Designing an antibody Fv against an ArnR1-like winged helix-turn-helix protein

The target was an ArnR1-like winged helix-turn-helix domain-containing protein from Candidatus Bathyarchaeota, possibly a single domain of it.

Target sequence: MTGKRSEFEVVADILRAAALGSKESEVMAGCGLDREAFEKYMPAMVVLKLVSVEKEEGENFYRTTSRGLEFLRFYHGLKWLLWGKKFDFLLINILTRLKKDRHPYYVR

Starting Fv, numbered sequentially along each chain: VH: QVQLQQPGAELVKPGASVKLSCKASGYNITKFQMHWVKQRPGRGLEWIGRILPEFDITAYNEKFKSKATLTVDKPSSTAYMALSSLTSADSAVYYCARNGDDDNLSFHYWGQGTTLTVSS VL: QAVVTQESALTTSPGETVTLTCRSSTGAVTTSKSVNWVQEKPDHLFTGLIGGTNNRLPGVPARFSGSLIGDKAALTITGGQTEDEAIYFCALQYSKEFVFGGGTKLTVL

The two are predicted to dock like this:
């Protein structure tokens, strides 16, 4: 159980944990993932080429790719825009509400 | 092109701390890993640790976890290694080394090294 | 912990092919060990040669190649030159850490 982390936060945690290369057991421990959560995210991340994997003496070894680092870079940028500037986030919500009130069905 | 500039020498007393610098030019220091390596005469090379500055991700040789701290000052494009509680065993040449364009190419560019002398 | 072992010294001649090896105490050297080869010339002049087992770094002469041979990593210098006289270190990745070998002194006569 990953607790209250968003799915993107879990993906980002995995990308950080594997950024320098990491064994499967180290990724799971570093991200606080049980087997169920790990199997939910890691196979998809490998398919999306965010992480590469090699078999090594009966254990997988994971390494965050250039594409994975780009994902992590965009995640941090988005997180900064939404949470690091709480005032700006509030402004976006206000503008969204004003737009919704003028165009209740978003016909534009 | 890529250059890593280190001071040639540092002289410090036992028990003190020192902060060794590695000034990077010719690239964006935040985008690449920086490794630190210790060389003592006749003892080969010891890997100390590395930092990926963009995400503040570090890894250390277990032997150096309580000895070394790696940081980067992004505005000055300078990597730092702080060494604490210095003894004569810390007297060595210390290198910074940047990875290559592929993340498997760990030791592409090297600084000239800083000779640290710990002497009473 | 893990020990990385290299030949202490090797001798070759200009034009000859020489192979340096790098052995892990933990078992066979695989691609996950992210083998790197580094050259040290006099006065502590270090340059990277090979990373990721077999990827030649930009600017490194084509005579240098990396491979895995049996349980070891190898650096092969095909048609060695007098300027190749140097100390060669390999580095292996174990988890997030690296371990250097003791270095091989290559003499070119």
């Amino acid at each position: 159980m990953t607790g209250k982390r968003s799915e993107f936060e879990v993906v980002a945690d995995i990308l950080r944990a594997a950024a320098l290369g990491s064994k499967e057991s180290e990724v799971m421990a570093g991200c606080g993932l049980d087997r169920e959560a790990f199997e939910k995210y890691m196979p998809a991340m490998v398919v999306l080429k965010l992480v590469s994997v090699e078999k090594e003496e009966g254990e997988n070894f994971y390494r965050t790719t250039s594409r994975g680092l780009e994902f992590l870079r965009f995640y941090h940028g988005l997180k900064w825009l939404l949470w690091g500037k709480k005032f700006d986030f509030l402004l976006i919500n206000i503008l969204t509400r004003l737009k919704k009130d003028r165009h209740p069905y978003y016909v534009r | 092109q890529v250059q890593l500039q280190q001071p040639g020498a540092e002289l410090v007393k036992p028990g003190a701390s020192v902060k060794l610098s590695c000034k990077a030019s010719g690239y964006n220091i935040t985008k690449f890993q920086m490794h630190w390596v210790k060389q003592r005469p006749g003892r080969g090379l010891e890997w100390i640790g590395r930092i990926l500055p963009e995400f503040d991700i570090t890894a250390y040789n277990e032997k150096f976890k309580s000895k070394a701290t790696l940081t980067v000052d992004k505005p000055s494009s300078t990597a730092y290694m702080a060494l604490s509680s210095l003894t004569s065993a810390d007297s060595a040449v210390y290198y910074c080394a940047r990875n290559g364009d592929d993340d498997n190419l760990s030791f592409h560019y090297w600084g000239q090294g800083t000779t640290l002398t710990v002497s009473s | 912990q893990a020990v990385v072992t290299q030949e202490s010294a090797l001798t070759t001649s200009p034009g000859e092919t020489v192979t340096l090896t790098c052995r892990s105490s933990t078992g066979a050297v695989t691609t996950s060990k992210s083998v790197n080869w580094v050259q040290e010339k006099p006065d502590h002049l270090f340059t990277g040669l090979i990373g990721g087992t077999n990827n030649r770094l930009p600017g490194v002469p084509a005579r240098f190649s990396g491979s895995l041979i049996g349980d070891k990593a190898a650096l092969t210098i095909t048609g060695g030159q007098t300027e190749d006289e140097a100390i060669y270190f390999c580095a292996l990745q174990y988890s997030k850490e690296f371990v250097f070998g003791g270095g091989t002194k290559l003499t070119v006569l």

All structures and binding outcomes here were predicted by computer, and none was measured.

Trial 1 combined VH Q33->L, VH I57->Y, VL T30->H and VL S95->Y. Originally, VH Q33 lay against target L20 and VH I57 against target R16 and L20, while VL T30 and S95 hydrogen-bonded to target E56 and E26, respectively. The variant's predicted binding was judged far worse than the starting design's. It had no reliable pose, and no single substitution could be blamed.

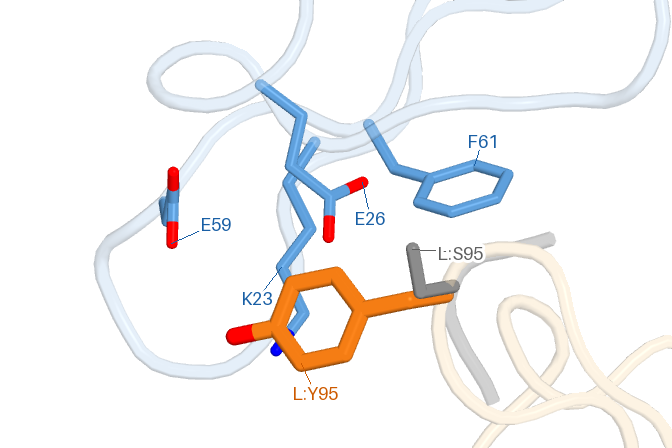
VL S95->Y is overlaid on the earlier pose near target K23, E26 and F61, with the old side chain gray, the new one orange and the target blue. In every panel, a dashed line is a polar contact in that particular model; some don't hold up in repeat predictions, and the text doesn't count them.

Trial 2 made VL K96->R in CDR-L3, where the lysine hydrogen-bonded to the backbone of target A17. In predicted binding, this was a step backward from the running best, still the starting design. Arginine kept that bond and added one to target S22. VH L105 gained contact with target R63, but VH Q33 lost target L20, so the larger side chain may have shifted the fit elsewhere.

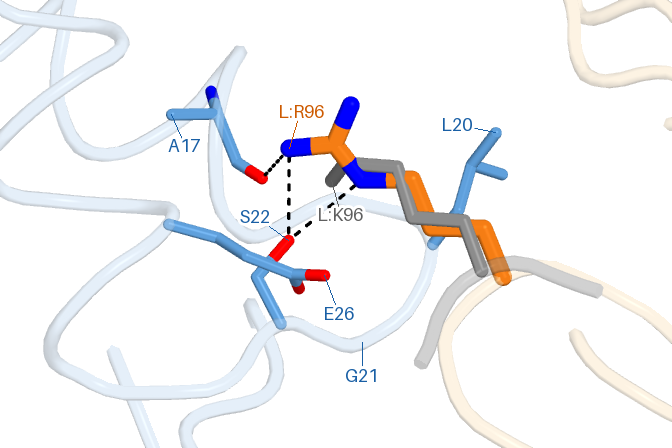
VL K96->R is shown with target A17, G21 and S22.

Trial 3 brought together VH L52->S, E54->S, D56->S and N104->Q. VH E54 had formed a salt bridge with target R73, VH L52 and D56 had grazed target L69 and R16, and VH N104 had no lasting contact. With these substitutions, the Fv became a far weaker binder in the prediction. It could not be placed with confidence. Losing the salt bridge was a plausible cause, but was not tested alone.

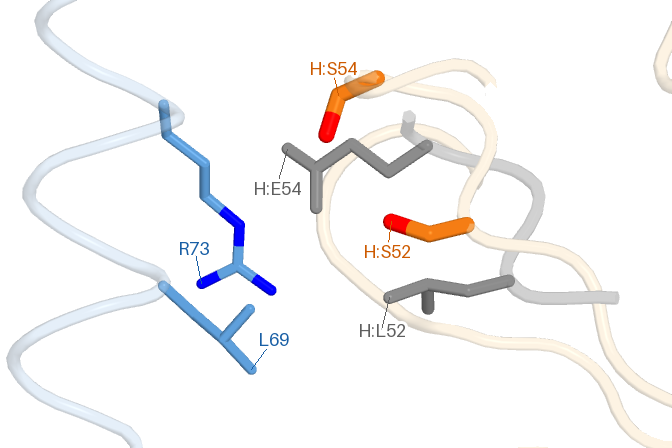
VH E54->S and L52->S are shown with target L69 and R73.

Trial 4 tested VL S95->R, replacing a CDR-L3 serine that hydrogen-bonded to target E26. The modelled interaction lost strength against the running best. Arginine did not pair with that glutamate and instead lay against target K23. It probably paid both for the lost bond and for bringing positive charges together.

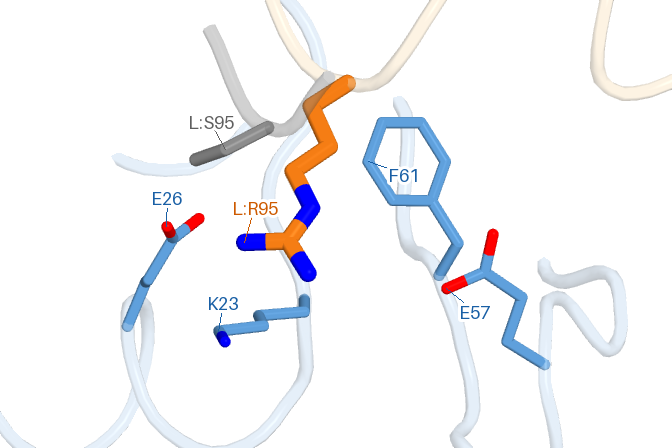
VL S95->R is shown with target K23 and E26.

Trial 5 combined VH L52->W, E54->K and I57->L with VL T26->Q. VH E54 had paired with target R73, and VH I57 had rested on target R16 and L20. VH L52 and VL T26 had only brushed target L69 and E57. Carrying these changes, the binder was severely impaired in predicted binding. No dependable pose emerged. A lysine facing target R73 would turn attraction into repulsion, though the other substitutions may have contributed.

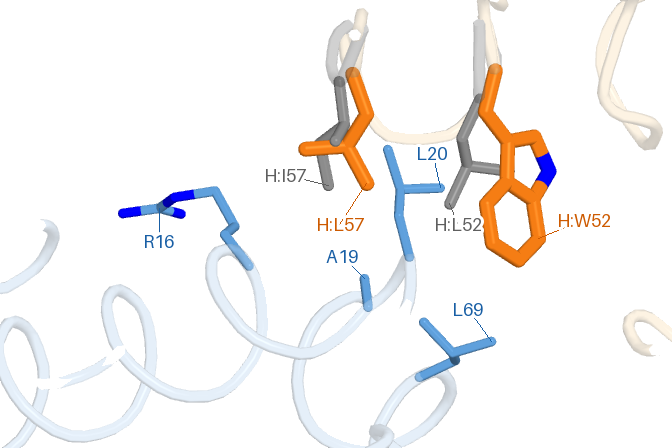
VH I57->L and L52->W are shown with target R16, L20 and L69.

Trial 6 made VH F55->W in CDR-H2. The phenylalanine sat against target L72, R73 and H76, and its backbone hydrogen-bonded to target R16. The substitution was a predicted loss for binding. The variant had no trustworthy pose, and the larger indole ring may simply not have fitted this helical surface.

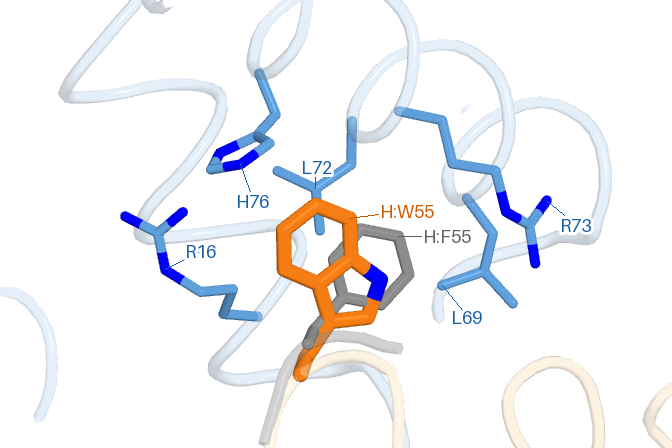
VH F55->W is shown with target R16, L72, R73 and H76.

Trial 7 tested VH T58->H, at a CDR-H2 position that only skimmed target L20. Its computed binding was judged about equivalent to that of the running best. Histidine stayed just as peripheral, although VL S32 stopped packing against target E56. The position probably contributed little, and threonine was retained.

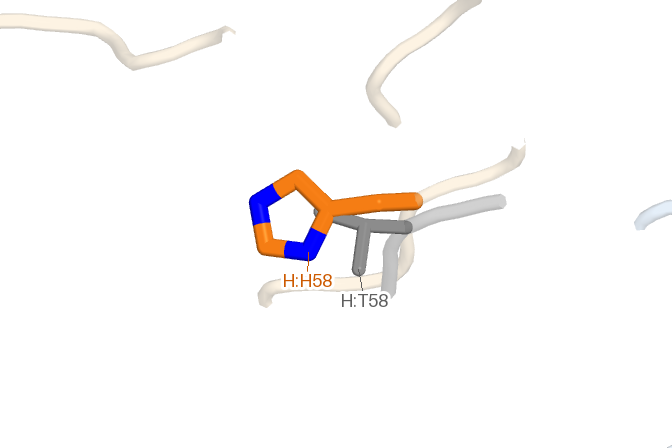
VH T58->H is shown with no target residue close enough to draw.

Trial 8 made VL S95->L, again replacing the serine bonded to target E26. In predicted binding, this fell behind the running best. Leucine lay against target K23 and F61, and VH L105 reached target R63. However, VH Q33 lost target L20, and VL K96 lost its bond to target A17. Since both leucine and arginine had fared worse, this position seemed to suit a small polar residue.

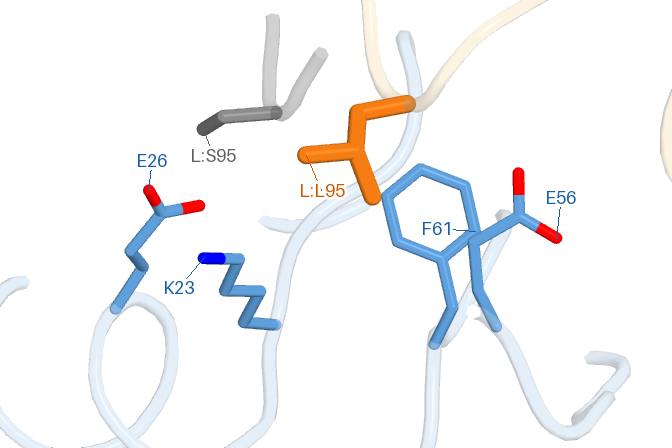
VL S95->L is shown with target K23, E26 and F61.

Trial 9 tested VH N104->Q alone, at a CDR-H3 position with no lasting target contact. Once it was introduced, the Fv became a tighter binder in the prediction, and this variant became the running best. Glutamine packed against target R63, probably because its extra methylene supplied the reach. The same substitution had been present in trial 3, which showed how a group can hide a useful change.

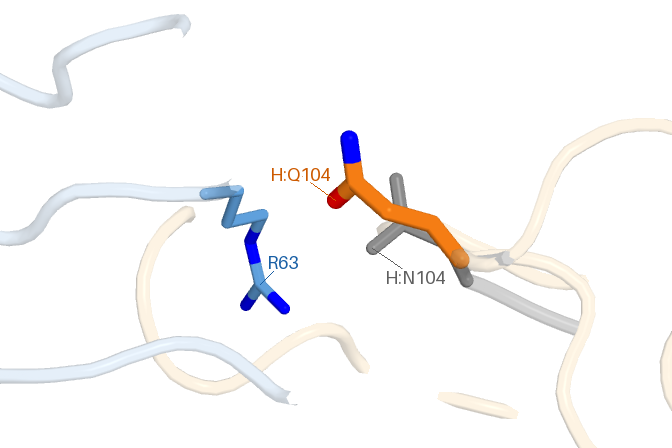
VH N104->Q is shown with target R63.

Trial 10 made VH F55->Y, changing the ring that lay against target L72, R73 and H76. The modelled interaction lost a great deal of strength against the running best. No convincing pose was found. Tyrosine adds only a hydroxyl, so this result and the tryptophan one suggested a snug site with little tolerance for added bulk or polarity.

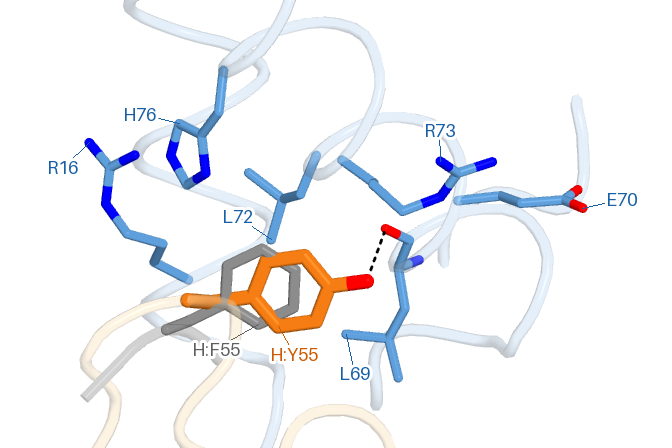
VH F55->Y is shown with target L69, L72, R73 and H76.

Trial 11 combined VH K31->R with VL K33->R, S34->H and K96->R. In the running best, VH K31 lay against the like-charged target R73, VL K33 had no steady partner, and VL S34 grazed target R63. VL K96 touched target L20 and bonded to the backbone of target A17. Carrying all four, the binder was improved in predicted binding and became the running best.

VL R33 formed salt bridges with target E56 and E57, and VL H34 hydrogen-bonded to target E54 and R63. VL R96 stayed on target L20 but now bonded to the backbone of target G21, while VH R31 behaved much as the lysine had. Nearby contacts rearranged too: VH Q104 traded its packing on target R63 for a bond to the backbone of target T64, and VH L105 settled against that arginine. Better pairing with the target's glutamates was a likely reason for the gain, but no substitution could take sole credit. VL K96->R, unfavorable alone in trial 2, was either suited to this new setting or outweighed by the others.

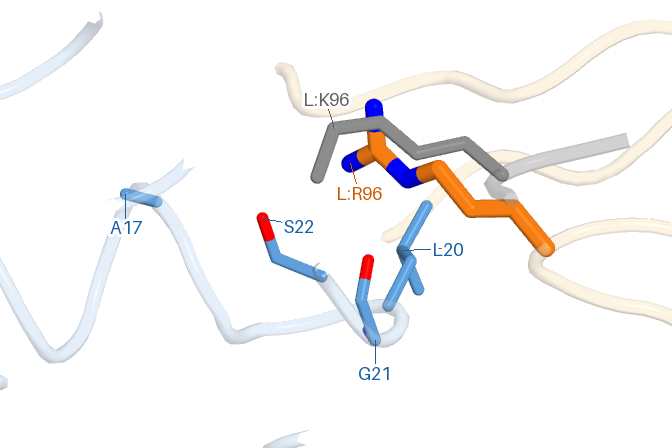
VL K96->R is shown with target A17, L20 and G21.

Trial 12 made VH Q33->E in CDR-H1, where glutamine rested on target L20. This was a computed loss for binding. Glutamate kept only a marginal contact with the leucine. The two side chains are similar in size, so the likely cost was placing a charge beside a hydrophobic surface.

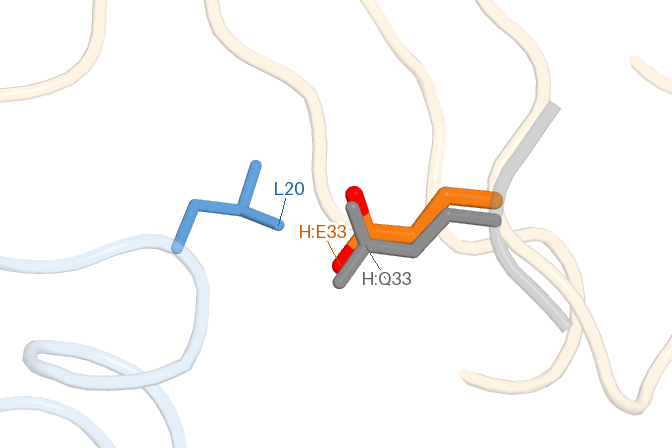
VH Q33->E is shown with target L20.

Trial 13 tested VL H34->Y in CDR-L1, where histidine hydrogen-bonded to target E54 and R63. The variant's predicted binding was judged worse than that of the running best. Tyrosine kept the bond to target E54 but lost target R63, which now lay near the like-charged VH R50. The compact imidazole, able to both donate and accept hydrogen bonds, probably fitted better between the acid and the base.

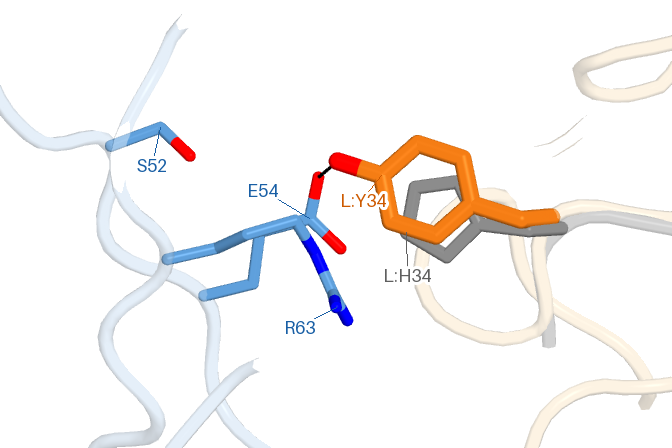
VL H34->Y is shown with target E54 and R63.

Trial 14 made VL R96->Y, replacing an arginine that lay on target L20 and bonded to the backbone of target G21. In predicted binding, this was a large step backward. Tyrosine made only glancing contact with target L20, G21 and F61. A rigid ring apparently could not reach the backbone as the flexible lysine and arginine had.

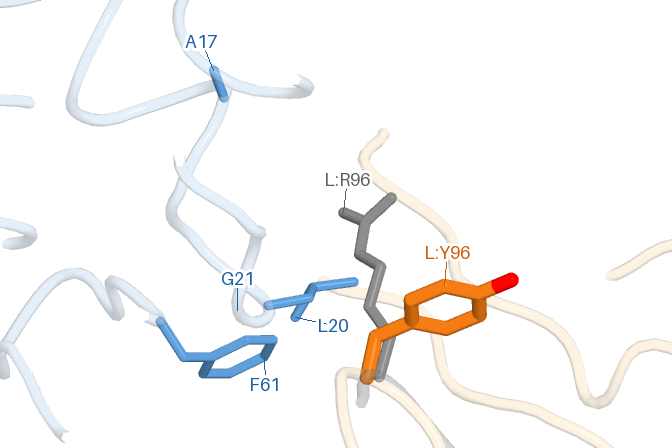
VL R96->Y is shown with target L20, G21 and F61.

Trial 15 combined VH R50->F with VL S32->N, H34->N and R96->H. VH R50 and VL R96 had both lain on target L20, bonding to the backbone of target L20 and G21, respectively. VL H34 had bonded to target E54 and R63, and VL S32 had skimmed target E54 and K55. The Fv became a much weaker binder in the prediction, with no reliable pose. Removing both arginines from this target loop may have been responsible, but the effects could not be separated.

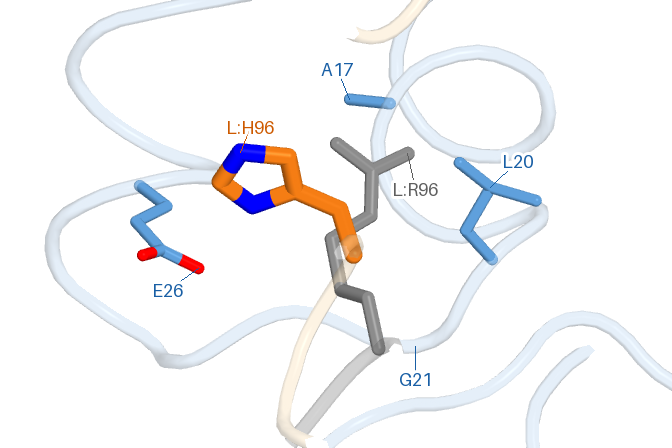
VL R96->H is shown with target A17, L20 and G21.

Trial 16 tested VL Q93->R in CDR-L3, where glutamine hydrogen-bonded to target R63. The modelled interaction gained strength, and the variant became the running best. Arginine formed salt bridges with target E54 and E56 and lay against target F61, while VH Q104 picked up a bond to target R63. A long, positive side chain seemed well matched to this strand surface, where acids sat beside an aromatic ring.

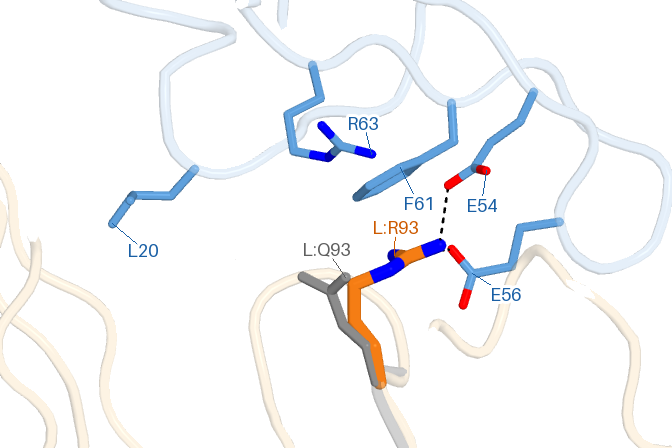
VL Q93->R is shown with target E54, E56, F61 and R63.

Trial 17 made VH D102->P, at a CDR-H3 position without a steady partner. Carrying it, the binder was essentially unchanged in predicted binding, and the substitution was not kept. Proline brushed target S66, and VH D103 gained hydrogen bonds to target R63 and S66, but VH Q104 lost its bond to target R63. These changes may have roughly cancelled.

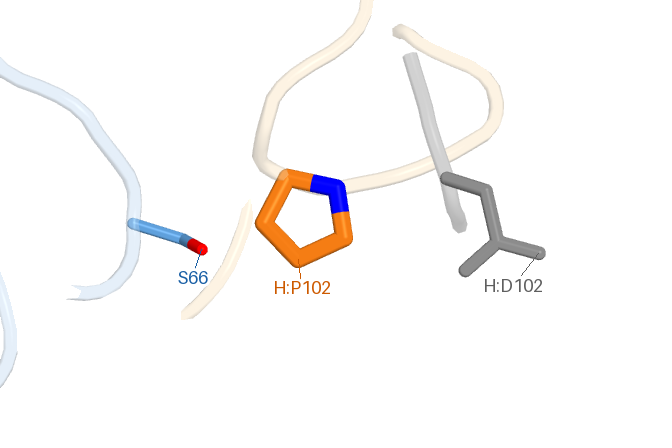
VH D102->P is shown near target S66, with the old binder overlaid on the new pose.

Trial 18 tested VL R93->Y, replacing the arginine that paired with target E54 and E56 and lay against target F61. This was a predicted loss for binding. Tyrosine kept the aromatic contact and bonded to the backbone of target L20, but the salt bridges disappeared. VL R33 also lost target E57, and VH Q104 lost target R63. With both glutamine and tyrosine behind arginine, positive charge was probably what this position needed.

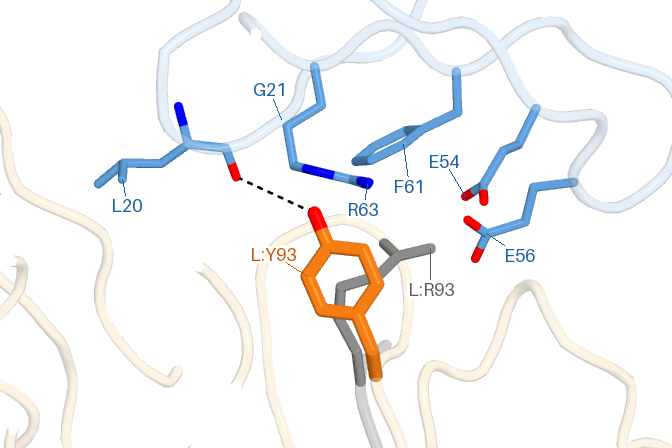
VL R93->Y is shown with target L20, E54, E56 and F61.

The best design overall was therefore that of trial 16, carrying VH K31->R and N104->Q with VL K33->R, S34->H, Q93->R and K96->R. It had a confidently modelled interface and was predicted to bind far better than the starting design.

Final sequence: VH: QVQLQQPGAELVKPGASVKLSCKASGYNITRFQMHWVKQRPGRGLEWIGRILPEFDITAYNEKFKSKATLTVDKPSSTAYMALSSLTSADSAVYYCARNGDDDQLSFHYWGQGTTLTVSS VL: QAVVTQESALTTSPGETVTLTCRSSTGAVTTSRHVNWVQEKPDHLFTGLIGGTNNRLPGVPARFSGSLIGDKAALTITGGQTEDEAIYFCALRYSREFVFGGGTKLTVL

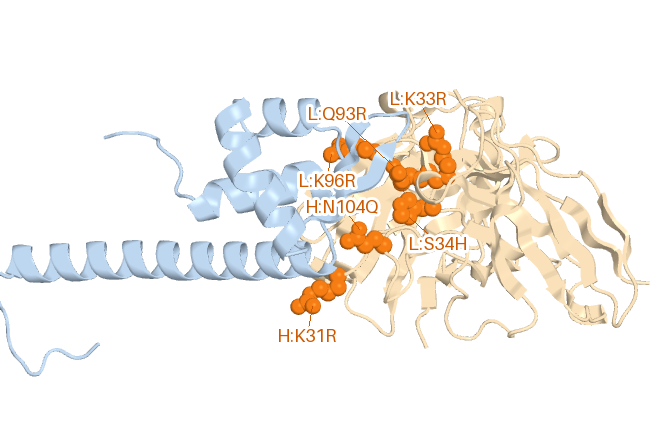
The whole final complex is shown with the target pale blue, the binder pale orange and the side chains that differ from the start as orange spheres.

The predictions favored positive charge and hydrogen bonding toward target E54, E56 and E57, supplied by arginines at VL 93 and 33 and histidine at VL 34. Around target L20 and G21, they favored a neutral glutamine at VH 33 and a long basic side chain at VL 96, alongside the retained VH R50 and I57. Target R63 was best met by glutamine at VH 104, with VH L105 beside it. The helix bearing target L72 and R73 called for phenylalanine at VH 55 and probably an acid at VH 54, while VH R31 paired with target E70 in the final model. Support was firmest for VH 33, 55 and 104 and VL 34, 93, 95 and 96, where substitutions had been tested singly.

The predictions disfavored larger or more polar rings at VH 55, a negative charge at VH 33, bulky replacements for the serine at VL 95, and tyrosine at VL 34, 93 or 96.